Biochemist: A lysine on one of the target's helices sits amid the binder's CDR3 loops. The target is a TlpA disulfide reductase family protein from Rhodanobacter, and the binder is an antibody Fv.

Target: MLAAAVGGYVQHRLQNVTAAPDDSVMASSVIGQPLPALSLPDLDGKLHRLSDYRGHRVLINFWASWCLPCLQEMPALVKVQQNFGDHGPIVVGIAMDEPVHVRAFLAVHPVNYPILVGKRDAPSTSLILGNRRQNLPYSVLVGDDGRILATHEGAMTLEQMASWLSP

Starting binder: VH: QVQLQETGGGLVQPGASMKLSCKASGFTFSVSLIYWVRQRPGQGLEWVAWIFPPDGTTDYNDKVKGRATITRDTSSNTAYLQMSSLTSEDTAVYYCARDLLGDDYWGQGTTVTVSS VL: DIVLTQTPLTLPVSPGQRATISCRASQSVTKKGINYLQWYQQKPGQPPKLLVYWGSKLQSGVPARFSGSGSGTDFTLTIHPVEPEDFATYFCQQDLNNRYTFGGGTKLEIK

What holds them together?

Structural biologist: Every structure and outcome here comes from computation, not measurement. Numbering is sequential along each chain, and residues without a chain label are the target's. That lysine, Lys79, forms salt bridges with heavy-chain Asp99 and light-chain Asp95. The heavy chain also covers Asn83, Phe84 and the helix bearing Leu158 and Glu159, while the light chain meets Pro75, Val78, Gln82 and the Pro110 to Asn112 loop.

Biochemist: With that as the baseline, does heavy-chain P54Q/L100T with light-chain K32N/D95H give better affinity?

Structural biologist: No, far poorer predicted affinity, with no reliable pose. The mutant replaces heavy-chain contacts with Phe84 and Leu158 and light-chain contacts with Asn112, Lys79 and Gln82. Trading nonpolar packing and an acid together may be too much, but no single edit can be blamed.

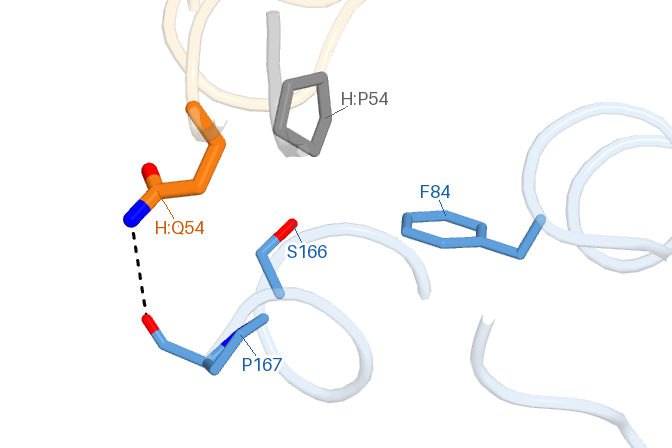
Heavy-chain P54Q near Phe84, Ser166 and Pro167, with the old side chain gray, the new one orange and target residues blue. Throughout, dashed lines are the polar contacts of just the one model drawn; the text follows the consensus of the predictions, so the two can differ.

Biochemist: True or false: heavy-chain D55R with light-chain Y36K would boost affinity.

Structural biologist: False; predicted affinity drops sharply, and the placement becomes uncertain. In the baseline, heavy-chain Asp55 grazes Phe84 and Pro167, and light-chain Tyr36 rests on Gln82. Long cations plausibly suit neither that nonpolar patch nor the ring's place.

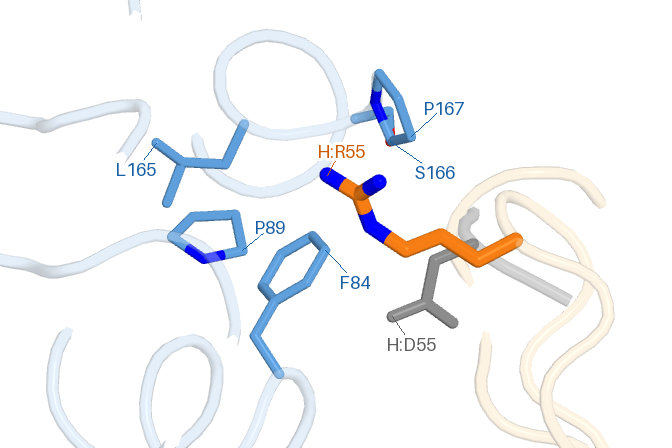
Heavy-chain D55R laid onto the baseline pose, near Phe84, Pro89, Leu165, Ser166 and Pro167.

Biochemist: How's binding affected by heavy-chain D55N?

Structural biologist: Positively, in the prediction, so this becomes the baseline. The CDR-H2 asparagine settles against Phe84 and Pro167, probably because a neutral amide is easier to bury than a carboxylate. Light-chain Lys32 gains a hydrogen bond to the Asn112 backbone, although light-chain Asp95 loses its salt bridge.

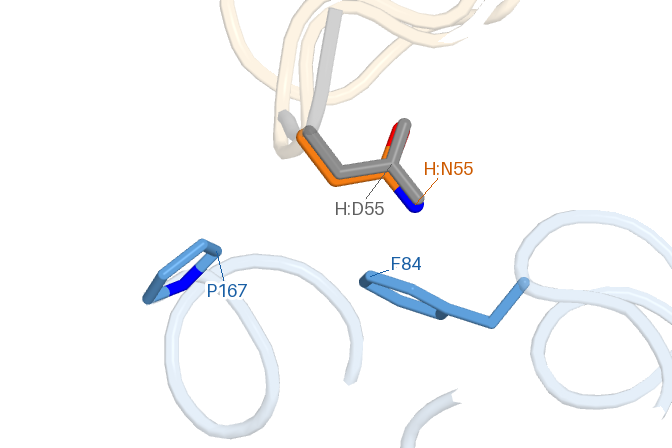
Heavy-chain D55N beside Phe84 and Pro167.

Biochemist: Tell me if heavy-chain T28E/L33A/L100F with light-chain K32G compromises binding.

Structural biologist: No, predicted binding is intact, and the baseline stays. Heavy-chain contacts from Thr28 to Glu159 and from Leu100 to Leu158 go, as does the light-chain Lys32 hold on Asn112. Light-chain Asp95 regains its bridge to Lys79 and adds a backbone hydrogen bond with Gln82, which may compensate.

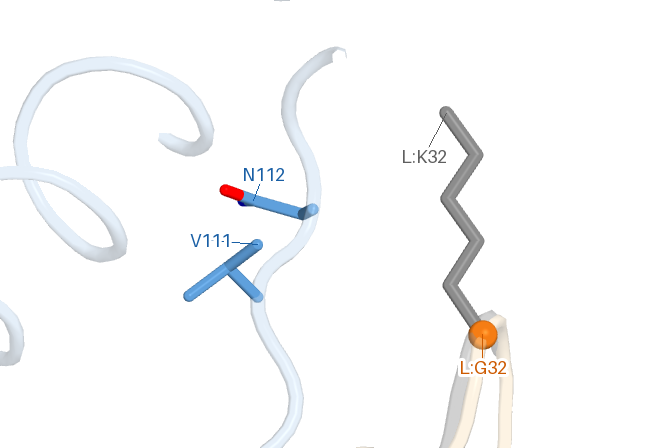
Light-chain K32G near Val111 and Asn112.

Biochemist: If heavy-chain V31T/L100R were the only difference, would binding remain the same?

Structural biologist: No, it is predicted to increase, and both edits carry forward. In CDR-H3, heavy-chain Arg100 keeps the leucine's packing on Leu158 and adds a salt bridge to Glu159: a greasy stem with a charged tip suits that pair. Heavy-chain Thr31 touches Ser163 as well as the valine's partners, Glu159 and Ala162. Either edit could contribute.

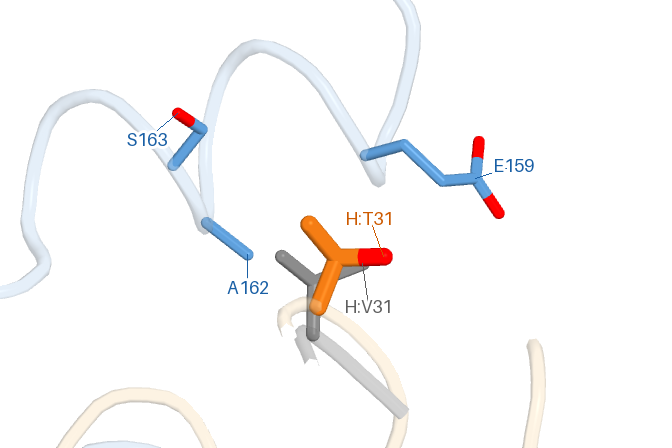
Heavy-chain V31T against Glu159, Ala162 and Ser163.

Biochemist: What would you expect from heavy-chain F52L/R100P?

Structural biologist: Expect much weaker binding. Heavy-chain Leu52 still reaches Asn83 and Phe84, but heavy-chain Pro100 loses the Glu159 bridge and only brushes Leu158. Proline may also distort CDR-H3. Farther off, light-chain Lys31 loses its salt bridge to Asp86.

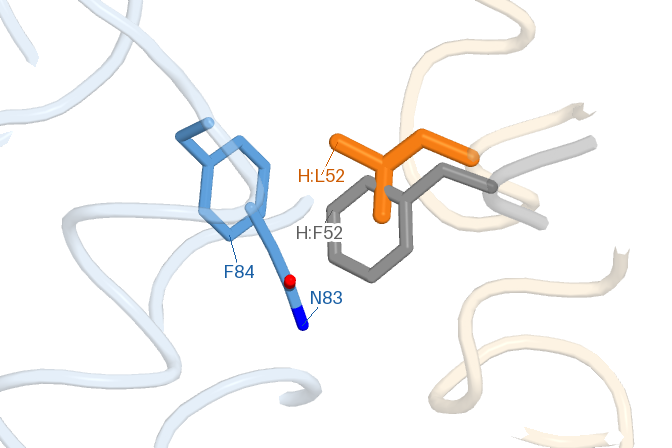
Heavy-chain F52L beside Asn83 and Phe84.

Biochemist: Does heavy-chain D104E with light-chain N97D improve on the baseline's affinity?

Structural biologist: No, about equal predicted affinity, so neither is adopted. Neither original residue holds the target, nor does the new glutamate. Light-chain Asp97 comes near the like charge of Asp86, without evident cost.

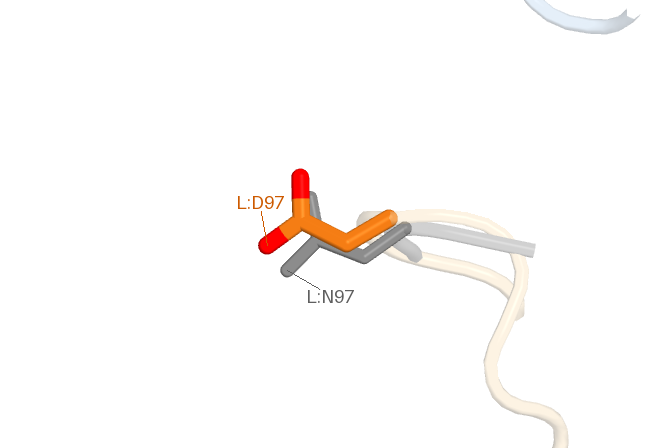
Light-chain N97D, with no target residue close enough to draw.

Biochemist: True or false: light-chain I34F/Y36F would boost affinity.

Structural biologist: False; computed affinity falls steeply, leaving no dependable pose. In CDR-L1, light-chain Ile34 fits against Pro110, Val111 and Asn112, where a ring may be too bulky. The tyrosine beside Gln82 also loses its hydroxyl, so the cause is ambiguous.

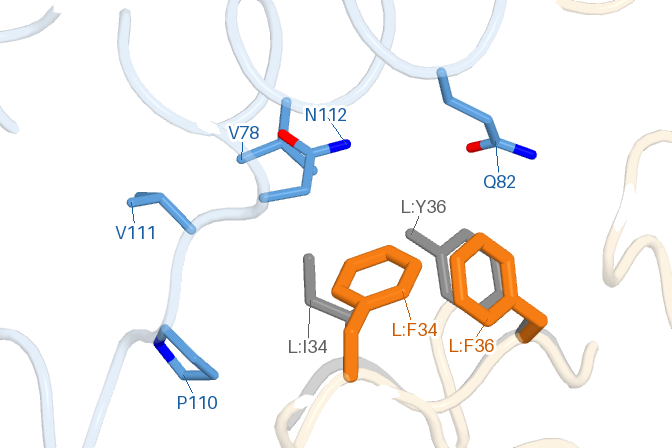
Light-chain I34F/Y36F laid onto the baseline pose, near Val78, Gln82, Pro110, Val111 and Asn112.

Biochemist: How's binding affected by heavy-chain R100I/L101F with light-chain Y36F/D95T?

Structural biologist: Very negatively, as modelled. Heavy-chain Ile100 keeps Leu158 but cannot pair with Glu159, and heavy-chain Phe101 keeps Lys79 but loses Pro75. Light-chain Phe36 still packs on Gln82, while light-chain Thr95 bonds to it through backbone instead of side chain. The losses probably add up.

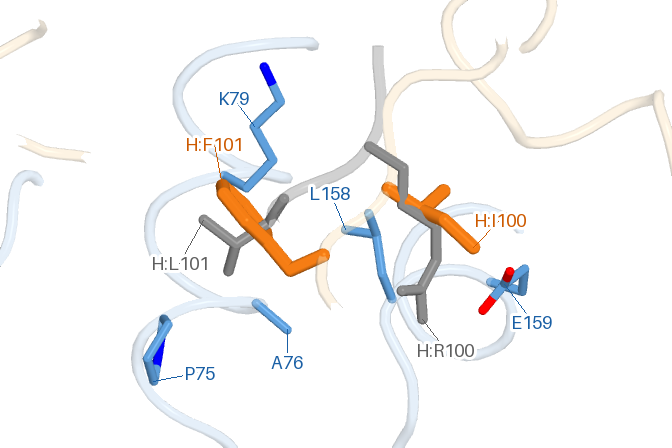
Heavy-chain L101F/R100I near Pro75, Ala76, Lys79, Leu158 and Glu159.

Biochemist: Tell me if heavy-chain S30N/P54G/D99S with light-chain K57V compromises binding.

Structural biologist: Yes, badly, according to the prediction. Heavy-chain Ser99 offers Lys79 only a hydrogen bond in place of a salt bridge. Heavy-chain Gly54 gives up the proline's contact with Phe84, and neighboring CDR-H2 contacts loosen, perhaps because the loop is more flexible. The other two positions had little or no contact to lose.

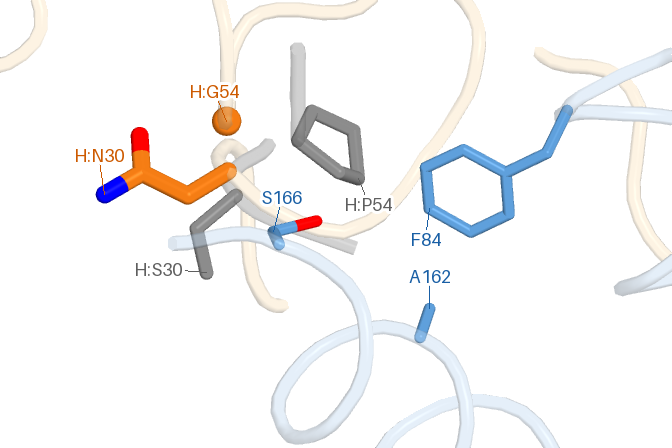
Heavy-chain P54G/S30N near Phe84, Ala162 and Ser166.

Biochemist: If light-chain N97D were the only difference, would binding remain the same?

Structural biologist: Yes, it is predicted to stay about the same, and the baseline stands. Neither side chain makes lasting target contact. Heavy-chain Arg100 loses its packing on Glu159, apparently at little cost.

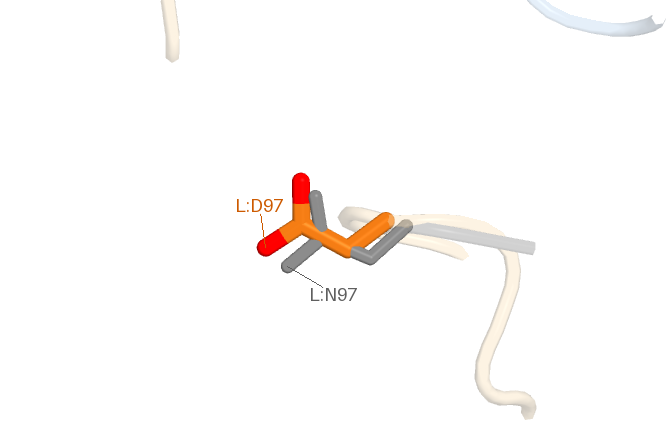
Light-chain N97D, with no target residue near enough to show.

Biochemist: What would you expect from light-chain G55A?

Structural biologist: Expect roughly unchanged binding, so it isn't kept. This CDR-L2 position stays clear of the target with or without the methyl group. Light-chain Ile34 picks up Val78, to no clear benefit.

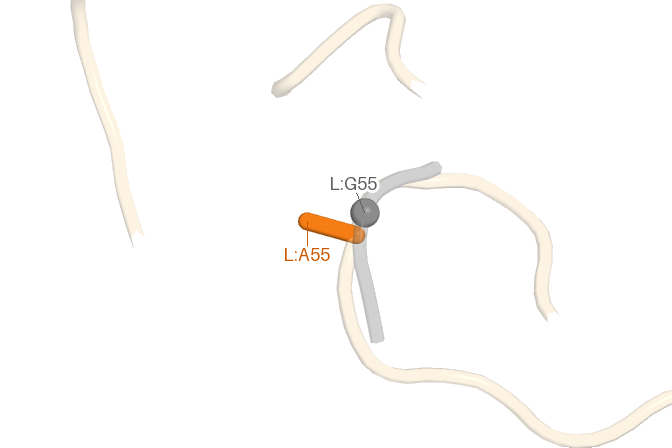
Light-chain G55A, with no target residue within drawing range.

Biochemist: Does heavy-chain P53V/D104E with light-chain G55A/N98L give better affinity?

Structural biologist: Yes, better predicted affinity, and all four enter the baseline. Only light-chain Leu98, in CDR-L3, touches the target, packing on Gln82 where the asparagine made hydrogen bonds. Light-chain Asp95 adds a backbone hydrogen bond to Gln82, and heavy-chain Leu33 packs on Asn83, though heavy-chain Asn55 leaves Phe84. Closer packing around Gln82 may help, but so might a loop shift from heavy-chain Val53; neither edit appears alone.

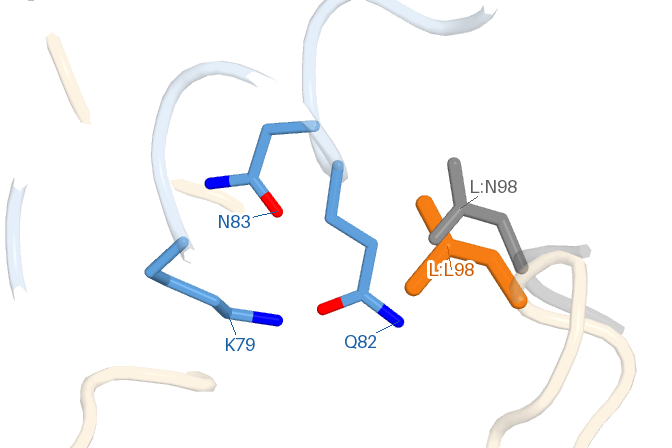
Light-chain N98L near Lys79, Gln82 and Asn83.

Biochemist: True or false: heavy-chain L33M/L101Y with light-chain Y36I/K57R would boost affinity.

Structural biologist: False; modelled affinity goes far down, with no trustworthy pose. The baseline has heavy-chain Leu33 on Asn83, heavy-chain Leu101 on Lys79 and light-chain Tyr36 on Gln82. Reshaping all three likely spoils the fit along that helix.

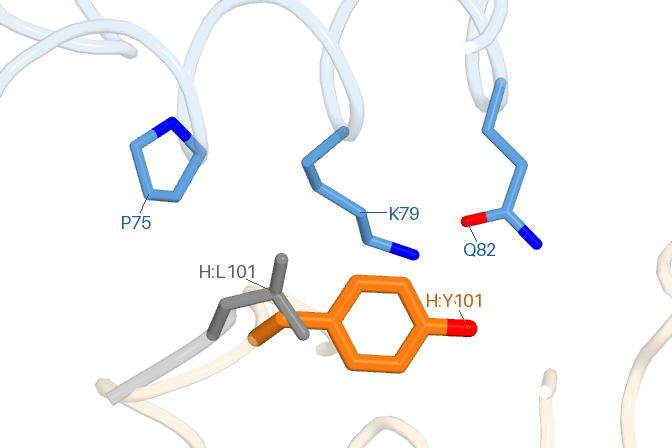
Heavy-chain L101Y laid onto the baseline pose, near Pro75, Lys79 and Gln82.

Biochemist: How's binding affected by heavy-chain L33N/D99E/R100W with light-chain G33V?

Structural biologist: Very negatively in the prediction, which cannot place this mutant with confidence. Tryptophan cannot replace the salt bridge to Glu159, and glutamate, though still acidic, may be too long for the pairing with Lys79. The edits beside Asn83 and Pro110 could also matter.

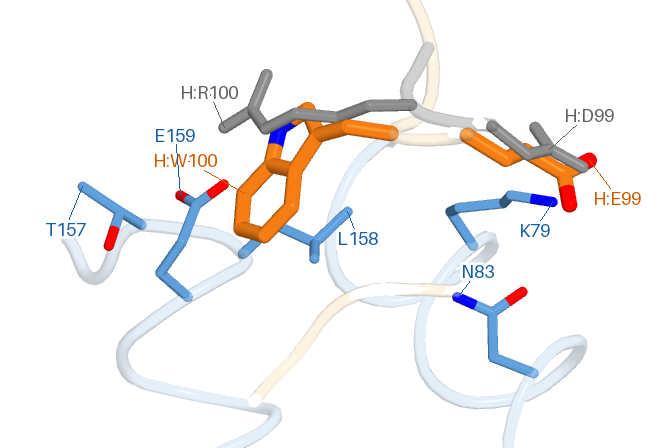
Heavy-chain R100W/D99E laid onto the baseline pose, near Lys79, Asn83, Thr157, Leu158 and Glu159.

Biochemist: Tell me if heavy-chain D99Y/L101Y with light-chain W54M/K57S compromises binding.

Structural biologist: Yes, predicted binding suffers severely, and no firm pose emerges. Lys79 loses its acidic partner and may be crowded by two tyrosines. The broad light-chain Trp54 ring that covers Pro75 and Val78 is gone too.

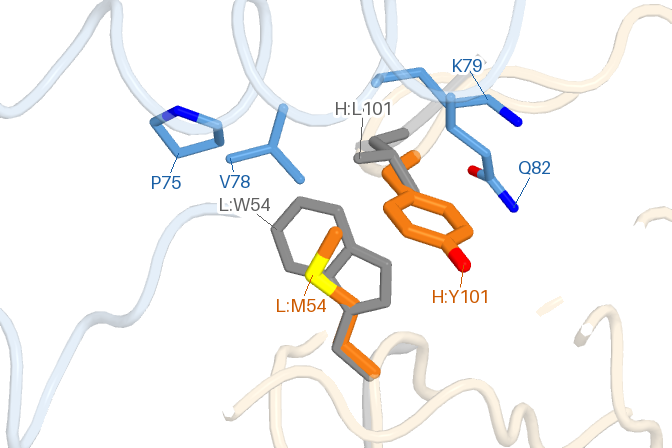
Heavy-chain L101Y and light-chain W54M laid onto the baseline pose, near Pro75, Val78, Lys79 and Gln82.

Biochemist: Which design is best overall?

Structural biologist: The one carrying heavy-chain V31T/P53V/D55N/L100R/D104E and light-chain G55A/N98L. Its predicted binding is far better than the start's, and its interface is modelled with confidence.

Final binder: VH: QVQLQETGGGLVQPGASMKLSCKASGFTFSTSLIYWVRQRPGQGLEWVAWIFVPNGTTDYNDKVKGRATITRDTSSNTAYLQMSSLTSEDTAVYYCARDRLGDEYWGQGTTVTVSS VL: DIVLTQTPLTLPVSPGQRATISCRASQSVTKKGINYLQWYQQKPGQPPKLLVYWASKLQSGVPARFSGSGSGTDFTLTIHPVEPEDFATYFCQQDLNLRYTFGGGTKLEIK

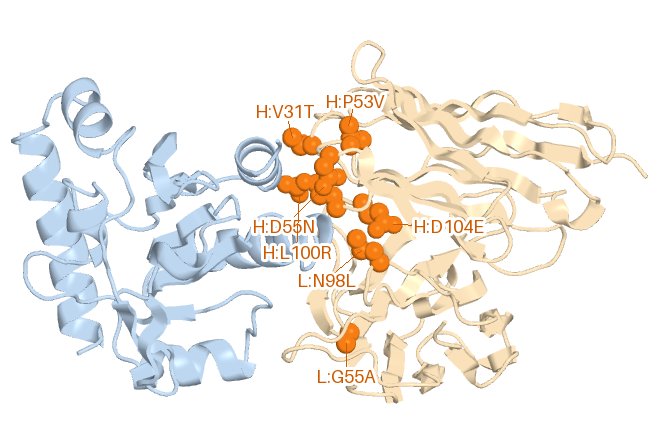
The final complex, target pale blue and binder pale orange, with side chains that differ from the start as orange spheres.

Biochemist: So what does this target want?

Structural biologist: The predictions favor heavy-chain Asp99 and Leu101 around Lys79, and heavy-chain Arg100 spanning Leu158 and Glu159, with the small heavy-chain Thr31 on the same helix. Asn83, Phe84 and Pro167 suit an uncharged surface: heavy-chain Leu33, Phe52, Pro54 and Asn55. Gln82 takes hydrogen bonds from light-chain Asp95 and packing from light-chain Tyr36 and Leu98. Nonpolar light-chain Trp54 and Ile34 cover Pro75, Val78 and the Pro110 loop.

They disfavor charge at heavy-chain 55, aromatic rings at heavy-chain 101, and replacing heavy-chain Asp99, heavy-chain Arg100 or light-chain Tyr36. Most of those warnings come from mutants with several edits, so each is an inference.